# Interface mutations in a minibinder designed against dihydrodipicolinate reductase

The target was dihydrodipicolinate reductase from Nitratireductor sp.

Target sequence: MWIIRVLTFWLLGTSSLMAAALSEPEMRTVLSGNSIISPDFGCVYYDPSGKSVSVIRSGEKFDGRWIIKDGLYYSNGQCGLTGCTLDGEWPSFTFNRTDGGYTQPVIVIKGNYCEKDGIVS

Starting binder sequence: QPVEDYDYEELMRNPELAEEILNEYADSPQMPLLVNYLVDKLLEKMAAGEETADVRRVQRIVQRFRDRHGLSGDGLAEALAAQRRREQQ

Backbone model:
């Protein structure tokens, strides 16, 4: 009876890797030149220079900075000066602050999505 | 003293003074702007690899202050937006 093969297959299929934090180069590839969106804060664009633009839900814009250092992301936002890991796979990621005090799912979009005019017909 | 007139480079070398100024402004309408200038300077120092012991101490002071006053993210952006609107009235 092939039930044993099915159970063996399930055990092999449950060998899920806990998503490791992105390496520093991986995090740069994901963020640099791209945007994140979240229902909790709106949108952030990451200029490759290390500058950022946040657009909150009202449409107001705020200039900021973003840094990746020693595998951690820092910014004017909630990751702040404590730092976050970035976990997940394109386009869906989660920022996790190292003190456990902040978790933020985000979607990454190529380019400066935050300031892109929508064309609606 | 206007918060934009502080020498933030000097504050990176003097954690006790930075903390004293933060506490002085804790109930001021200018507190979010002060915090934002400090965060911006700290991020600049981190980017430049200039994280001395004093800079790391200022970093901890500022981050703890942000958490205590609800300025660790959207709270800071909303406070800055409110200040901007007041200045335009």
């Amino acid at each position: 009876m092939w039930i044993i093969r099915v159970l063996t297959f399930w055990l092999l299929g449950t060998s899920s890797l806990m998503a490791a934090a992105l390496s520093e180069p991986e995090m740069r590839t994901v963020l640099s030149g791209n945007s994140i969106i979240s229902p909790d804060f709106g949108c952030v664009y990451y200029d490759p220079s290390g500058k950022s633009v946040s657009v909150i839900r009202s449409g107001e814009k705020f200039d900021g900075r973003w840094i990746i250092k020693d595998g951690l992301y820092y910014s004017n936002g909630q990751c702040g000066l404590t730092g976050c890991t970035l976990d997940g796979e394109w386009p869906s990621f989660t920022f996790n602050r190292t003190d456990g005090g902040y978790t933020q799912p985000v979607i990454v979009i190529k380019g400066n999505y935050c300031e892109k005019d929508g064309i609606v017909s | 003293q206007p918060v934009e007139d502080y020498d933030y480079e000097e504050l990176m070398r003097n954690p006790e003074l930075a903390e004293e100024i933060l506490n002085e402004y804790a109930d001021s309408p200018q507190m979010p702007l002060l915090v934002n200038y400090l965060v911006d300077k700290l991020l600049e120092k981190m980017a430049a690899g200039e994280e001395t012991a004093d800079v790391r101490r200022v970093q901890r002071i500022v981050q703890r202050f942000r958490d205590r006053h609800g300025l660790s993210g959207d709270g800071l952006a909303e406070a800055l937006a409110a200040q901007r609107r007041r200045e335009q009235q």

All structures were computed, and every binding outcome was inferred from them rather than measured.

## Binder helices 3 and 5 at target Arg65 and Phe62

When A77H was introduced in round 1, the predicted complex was about as tight as that of the starting design, which remained the reference. Binder Ala77, in helix 5, only grazed target Ile56 and Phe62, whereas the larger histidine rested against Phe62. Binder Arg84 also gained a salt bridge with target Glu60, but the added contacts brought no evident benefit.

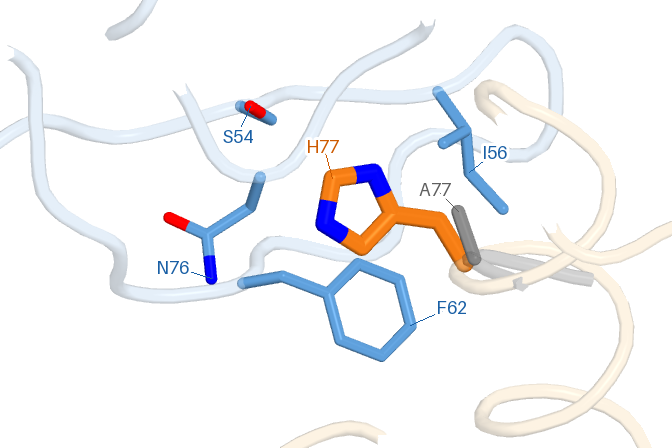
A77H near target Ser54, Ile56, Phe62 and Asn76, with the old side chain in gray, the new one in orange and target residues in blue. Only one of the repeated predictions is pictured each time, with dashes for its possible hydrogen bonds; the text follows the consensus of the predictions, so the two can differ.

With the reference as the baseline, L43I and E44R in round 2 left predicted affinity roughly level and were not kept. In binder helix 3, Leu43 lay against target Arg65, Ile67, Tyr74, Ser75, Asn76 and Leu81, and isoleucine no longer reached Tyr74 or Leu81. Binder Arg44 replaced a salt bridge to target Arg65 with a like-charge contact. Possible compensation came from a new backbone hydrogen bond between binder Gly73 and target Gly77, and from binder Arg84 pairing with target Glu60.

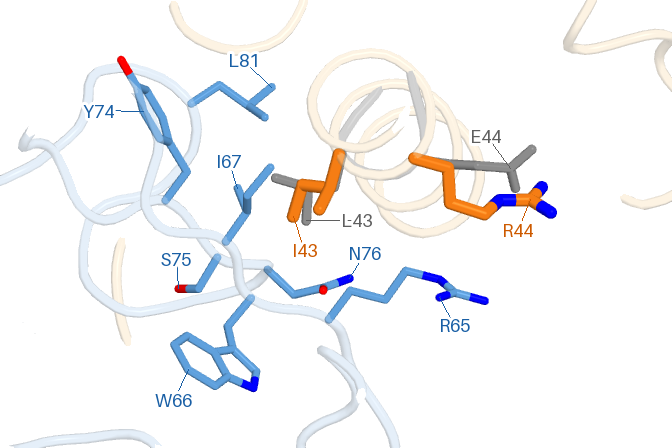
L43I and E44R with target Arg65, Ile67, Tyr74, Ser75, Asn76 and Leu81.

The round 3 variant carrying L76V and R84F, modelled with the target, appeared to be a weaker binder and was dropped. In binder helix 5, Arg84 had hydrogen-bonded to the backbone of target Lys61 and leaned on target Phe62, while Leu76 had brushed target Asn76. Neither replacement held a steady contact. Phenylalanine cannot donate arginine's side-chain hydrogen bond, a plausible cost, although the mutations were not separated.

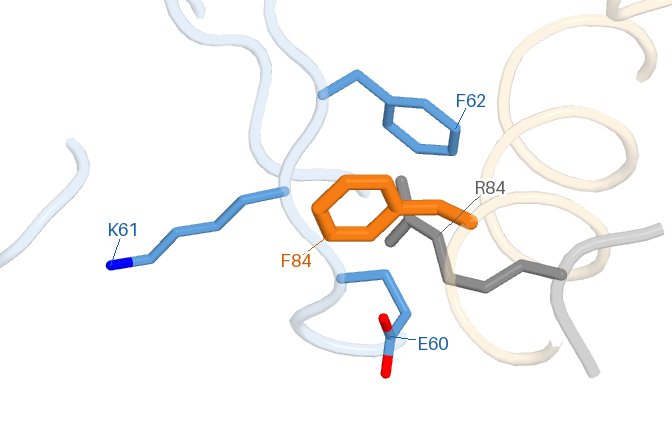
R84F with target Glu60, Lys61 and Phe62.

According to the structural model, A47I in round 4 decreased binding, so the reference stood. Both alanine and isoleucine touched target Ile67 from helix 3, but the mutant lost the salt bridge between binder Glu44 and target Arg65. The bulky, branched side chain may have nudged the helix out of position.

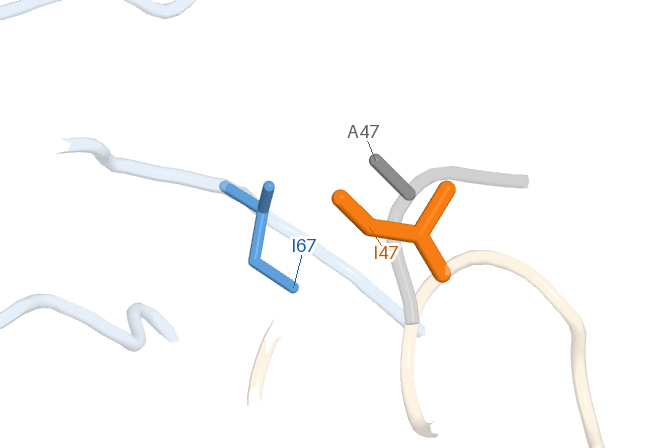
A47I beside target Ile67.

In round 5, D40T with D74Q seemed neutral for predicted binding and was not carried forward. Binder position 40, in helix 3, traded its salt bridge and packing with target Arg65 for a hydrogen bond to target Asn76. In helix 5, Gln74 left target Phe41 and only skimmed target Gln78. Binder Met46 gained contact with target Ile67, so losses and gains may have balanced.

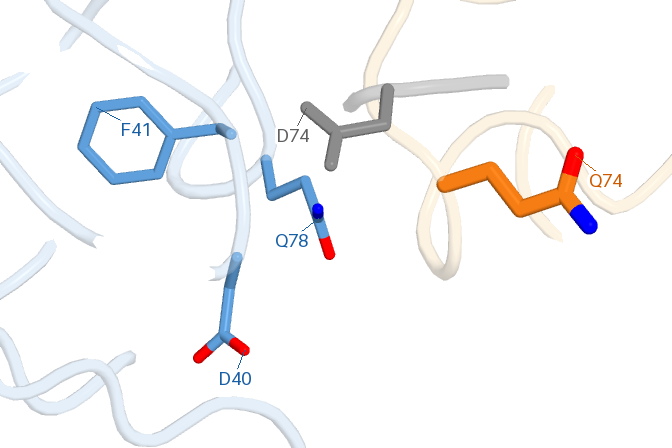
D74Q with target Asp40, Phe41 and Gln78.

When A81V and R84W were introduced in round 6, the predicted complex was weaker, and both were discarded. In binder helix 5, Val81 lost alanine's contact with target Phe62, while Trp84 still touched that ring but no longer bonded to the target Lys61 backbone. Helix 4 also lost hydrogen bonds, from binder Gln59 and Gln63 to the backbone of target Leu81 and from binder Arg66 to that of target Asn76. These distant losses suggested that the added bulk had shifted the binder.

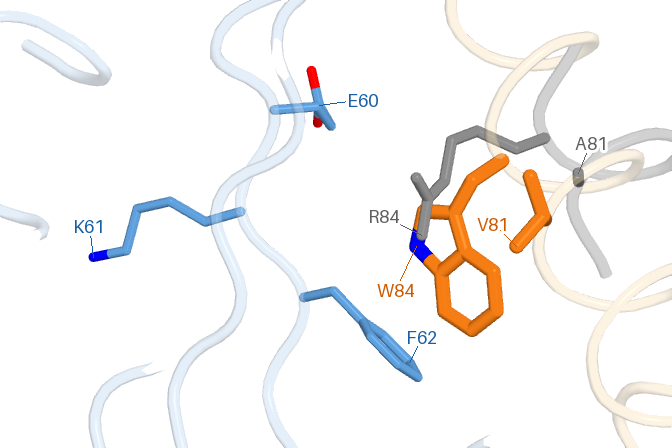
R84W and A81V with target Glu60, Lys61 and Phe62, the old binder superimposed on the new pose.

## The target surface from Ile67 to Leu81

Relative to the reference, L42G in round 7 kept predicted affinity near baseline and was not adopted. Removing this helix 3 side chain left only faint contact with target Leu81, and binder Gln59 lost its hydrogen bond to that residue's backbone. Meanwhile, binder Met46 reached target Ile67 and binder Arg84 paired with target Glu60. The full leucine side chain apparently offered little net advantage.

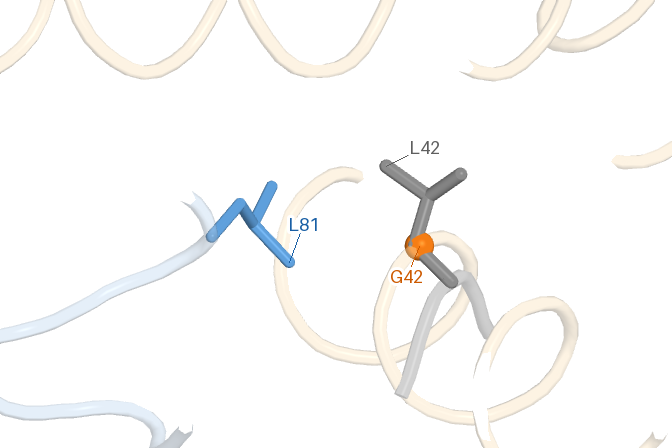
L42G beside target Leu81.

Modelled in complex with the target, the R66T and L80F variant of round 8 seemed to bind more weakly and was set aside. Binder Arg66, in helix 4, had hydrogen-bonded to the backbone of target Asn76 and Gly77, whereas the much shorter threonine made no lasting contact. In helix 5, Phe80 met target Phe62 as leucine had. Either the lost bonds or the larger ring could have been responsible.

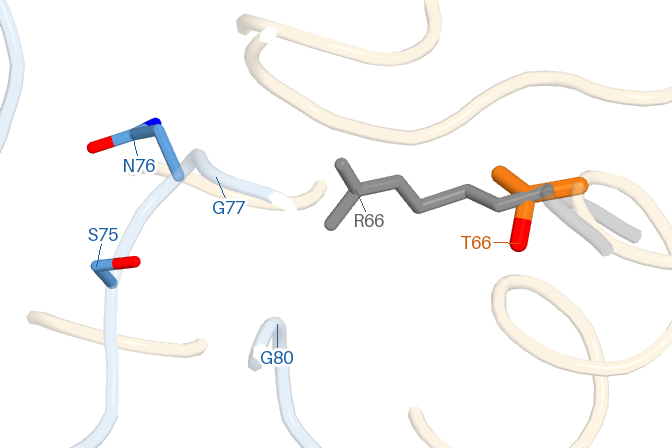
R66T with target Ser75, Asn76, Gly77 and Gly80.

The model indicated that L43P with A47G, in round 9, greatly decreased binding, and neither was retained. The binder could not be placed reliably, so no new contacts could be read. Binder Leu43 had covered a broad patch that included target Ile67, Tyr74 and Leu81, and binder Ala47 had also touched Ile67. Proline interrupts helical hydrogen bonding and glycine adds flexibility, so helix 3 may have lost its shape as well as its packing.

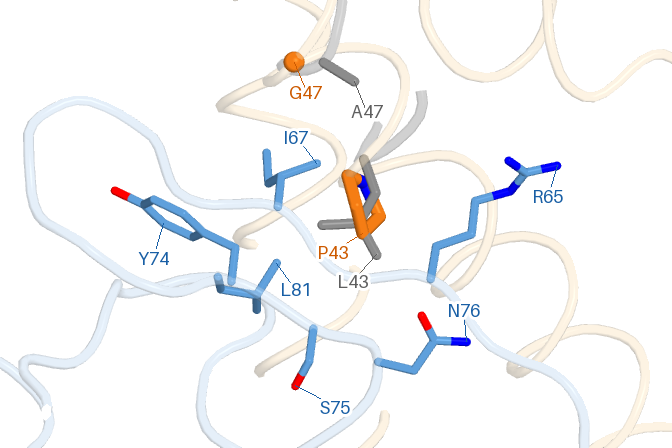
L43P and A47G with target Arg65, Ile67, Tyr74, Ser75, Asn76 and Leu81.

In round 10, L42V appeared to help predicted binding greatly, and this variant became the reference. Valine sat against target Leu81, as leucine had. Binder Met46 gained target Ile67, binder Arg84 formed a salt bridge with target Glu60, and binder Asp67 approached the like-charged target Asp99. The Met46 and Arg84 gains had also accompanied the neutral L42G, so the contacts alone did not explain the improvement. Valine may have let the helix settle while preserving nonpolar contact that glycine lacked.

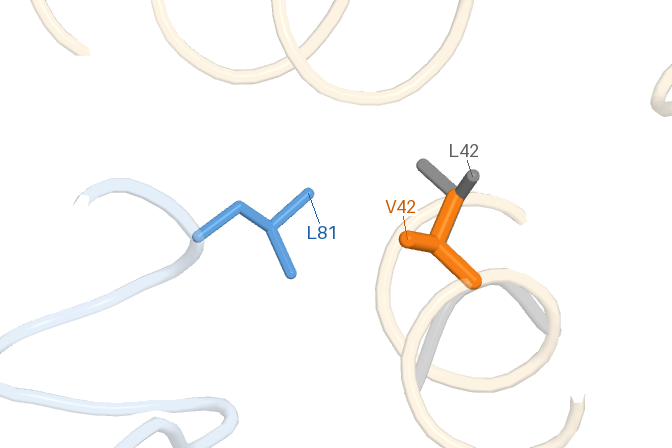
L42V beside target Leu81.

When M46A was introduced into the Val42 reference in round 11, the predicted complex was far weaker, so methionine stayed. Binder Met46, in helix 3, had lain across target Ile67 and Tyr74 and made a backbone hydrogen bond to target Lys69. Alanine scarcely reached Ile67 and Lys69 and lost Tyr74 altogether. A long, flexible, nonpolar side chain seemed necessary to cover this hydrophobic surface.

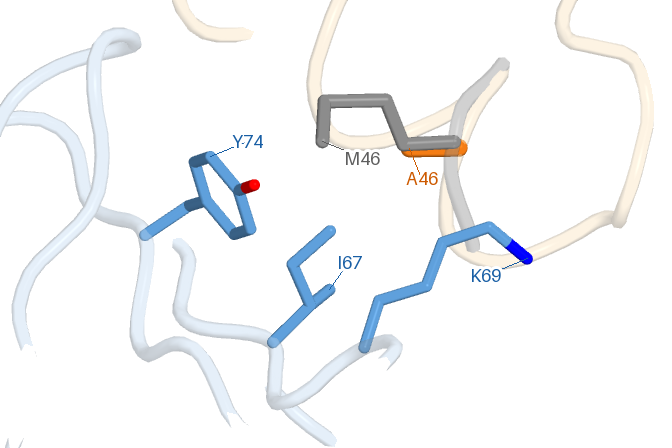
M46A with target Ile67, Lys69 and Tyr74.

## The target stretch from Ile56 to Arg65

Against the reference, D40W in round 12 lowered predicted affinity and was rejected. The tryptophan spread from helix 3 over target Asp63, Gly64 and Arg65, but it could not replace aspartate's salt bridge to Arg65, and binder Glu44 lost its own bridge to that arginine. Threonine had been tolerated here alongside D74Q, so bulk and the wider loss of charge pairing were likelier causes than removal of the aspartate alone.

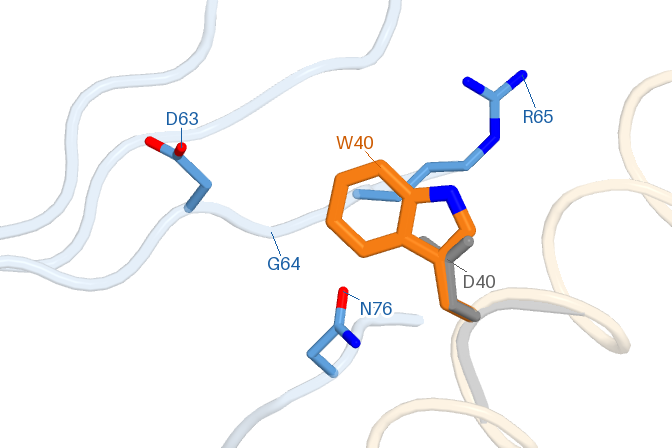
D40W with target Asp63, Gly64, Arg65 and Asn76.

The L43N and L80K variant of round 13 appeared, in the model, to be a far weaker binder and was dropped. No dependable binding arrangement emerged. Binder Leu43 had occupied the patch around target Arg65, Ile67 and Tyr74, and binder Leu80 had rested on target Phe62. Burying an amide or a charge where leucine fitted is generally costly, but the share of each mutation was unknown.

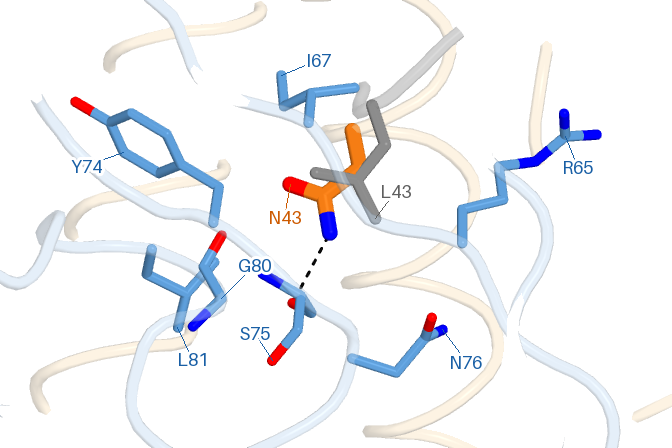
L43N with target Arg65, Ile67, Tyr74, Ser75, Asn76 and Leu81.

According to the predicted structure, A81M in round 14 decreased binding, and alanine was kept. Methionine extended this helix 5 contact from target Phe62 to Ile56 and Glu60, but binder Asp74 lost touch with target Phe41. A larger side chain may have levered the helix away, consistent with the earlier paired mutation that placed valine here.

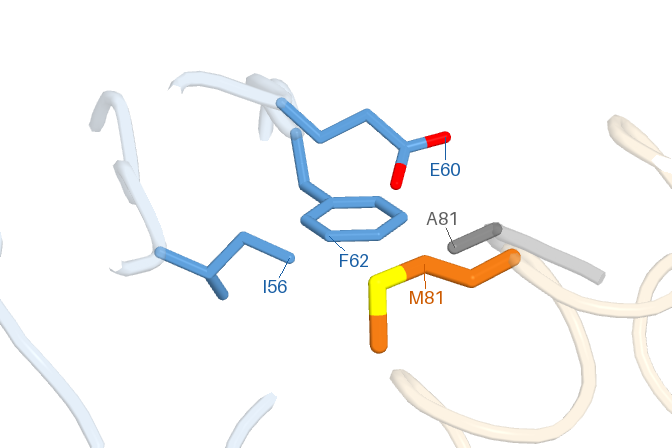
A81M with target Ile56, Glu60 and Phe62.

## The target loop from Asn76 to Thr82 and its neighbours

In round 15, M46R with Q59V seemed to hurt predicted binding severely, and the reference was unchanged. Binder Arg46 still touched target Ile67 and Tyr74, reached Leu81, and hydrogen-bonded to the backbone of Gly80 and Leu81. In helix 4, Val59 touched target Leu81 without glutamine's hydrogen bond. Binder Leu43 lost target Leu81, and binder loop residue Glu51 lost its packing and salt bridge with target Lys69. A charge on the hydrophobic patch may have disturbed its neighbours, though Q59V could also have contributed.

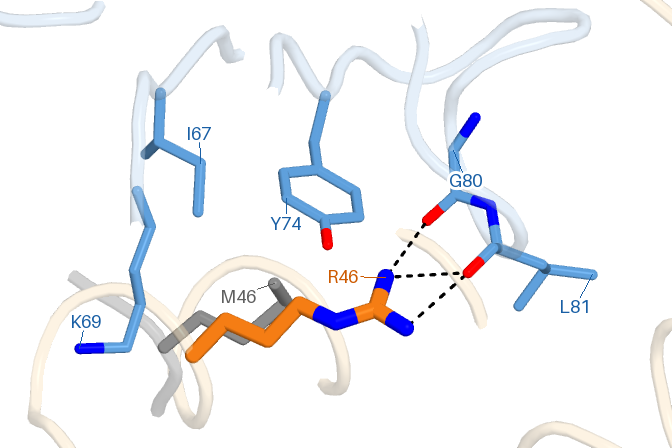
M46R with target Ile67, Lys69, Tyr74, Gly80 and Leu81.

When V42S was introduced in round 16, the modelled complex was weaker, and valine remained. Serine still met target Leu81, but binder Gln59 lost its hydrogen bond to that residue and binder Gln63 its packing against it. Binder Glu51 also lost packing against target Lys69. A small polar side chain probably suited the target leucine less well than valine, which was nonpolar yet more compact than the original leucine.

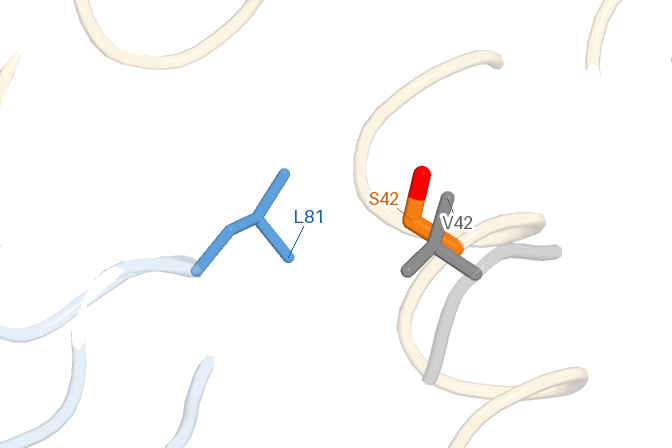
V42S beside target Leu81.

Compared with the reference, V39I in round 17 held predicted affinity at about baseline and was not taken up. Both side chains touched target Asn76 and Leu81 from helix 3. The site apparently had room for the extra carbon without gaining anything from it.

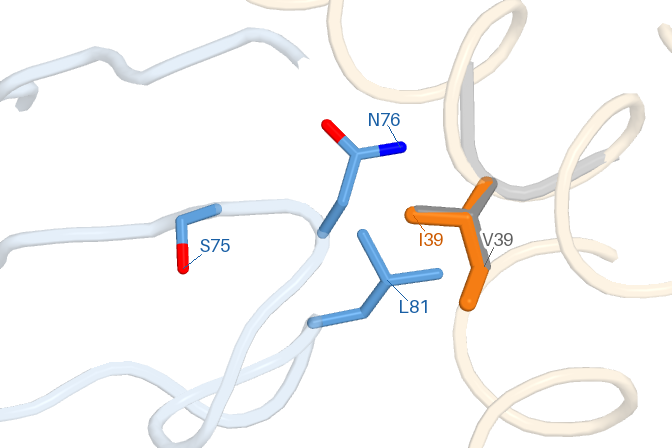
V39I with target Ser75, Asn76 and Leu81.

The R66M and A77H variant of round 18, modelled with the target, appeared to be a stronger binder and became the reference. Binder Met66 gave up arginine's hydrogen bonds to the backbone of target Asn76 and Gly77 and found no stable partner. Binder His77 settled against target Ile56 and Phe62, and binder Gln63 gained packing with target Thr82 and a hydrogen bond to its backbone. A77H alone had been neutral in the starting design, and R66M was never tried alone, so neither could be credited separately.

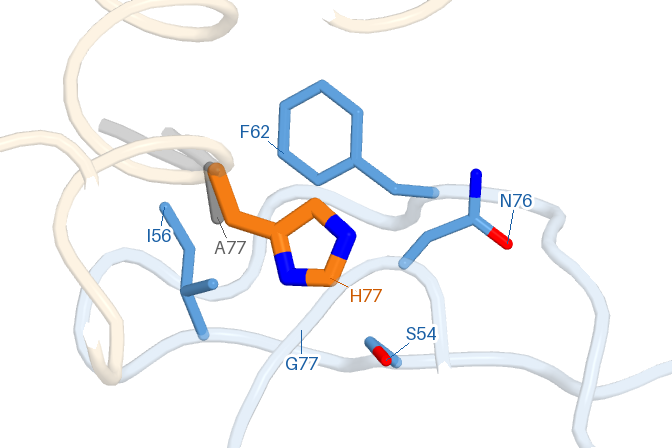
A77H with target Ser54, Ile56, Phe62, Asn76 and Gly77.

In the structural model, Q63M in round 19 decreased binding and was not kept. Methionine touched target Leu81 and Thr82 from helix 4 but could not reproduce glutamine's hydrogen bonds to their backbone. Binder Leu43 lost target Ile67, and salt bridges from binder Asp67 to target Arg97 and from binder Arg84 to target Glu60 disappeared. The amide probably helped to keep the binder aligned on the loop.

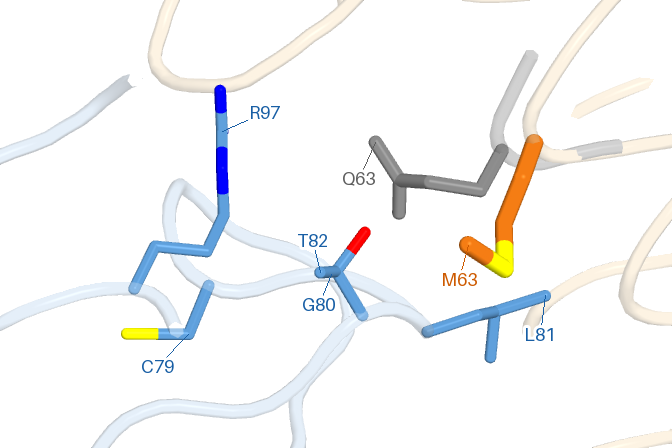
Q63M with target Cys79, Gly80, Leu81, Thr82 and Arg97.

## The whole interface

The best design was that of round 18, carrying L42V, R66M and A77H. It was predicted to bind far better than the starting design, with a confidently modelled interface.

Final binder sequence: QPVEDYDYEELMRNPELAEEILNEYADSPQMPLLVNYLVDKVLEKMAAGEETADVRRVQRIVQRFMDRHGLSGDGLHEALAAQRRREQQ

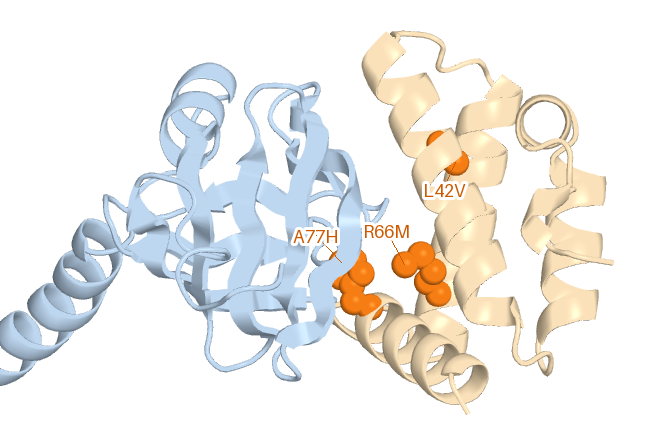
The final complex, with the target in pale blue, the binder in pale orange and the side chains from L42V, R66M and A77H as orange spheres.

The predictions favoured a nonpolar face on binder helix 3 against target Ile67, Tyr74 and Leu81. Leu43 made the broadest contact, Met46 supplied reach, and compact valine was the best residue tried at position 42. Position 39 accepted valine or isoleucine, and position 43 tolerated isoleucine alongside E44R.

Around that face, the favoured binder used the amides of Gln59 and Gln63 to hydrogen-bond to the target loop backbone. Its His77, Leu80, Ala81 and Arg84 gathered around target Phe62, with Arg84 also bonding to target Glu60 and Lys61. A gain with His77 was seen only together with Met66, in the Val42 background. Acidic binder residues paired with target Arg65, Lys69 and Arg97, although an individual bridge to Arg65 appeared replaceable.

The predictions disfavoured bulky side chains at binder positions 40, 47 and 81, a short one at 46, and loss of the amide at 63. On the less direct evidence of paired mutations, they also disfavoured proline or a polar residue at 43, positive charge at 46 or 80, and aromatic replacements for Arg84. Overall, they favoured side chains that fitted without displacing their neighbours over those that simply touched more of the target.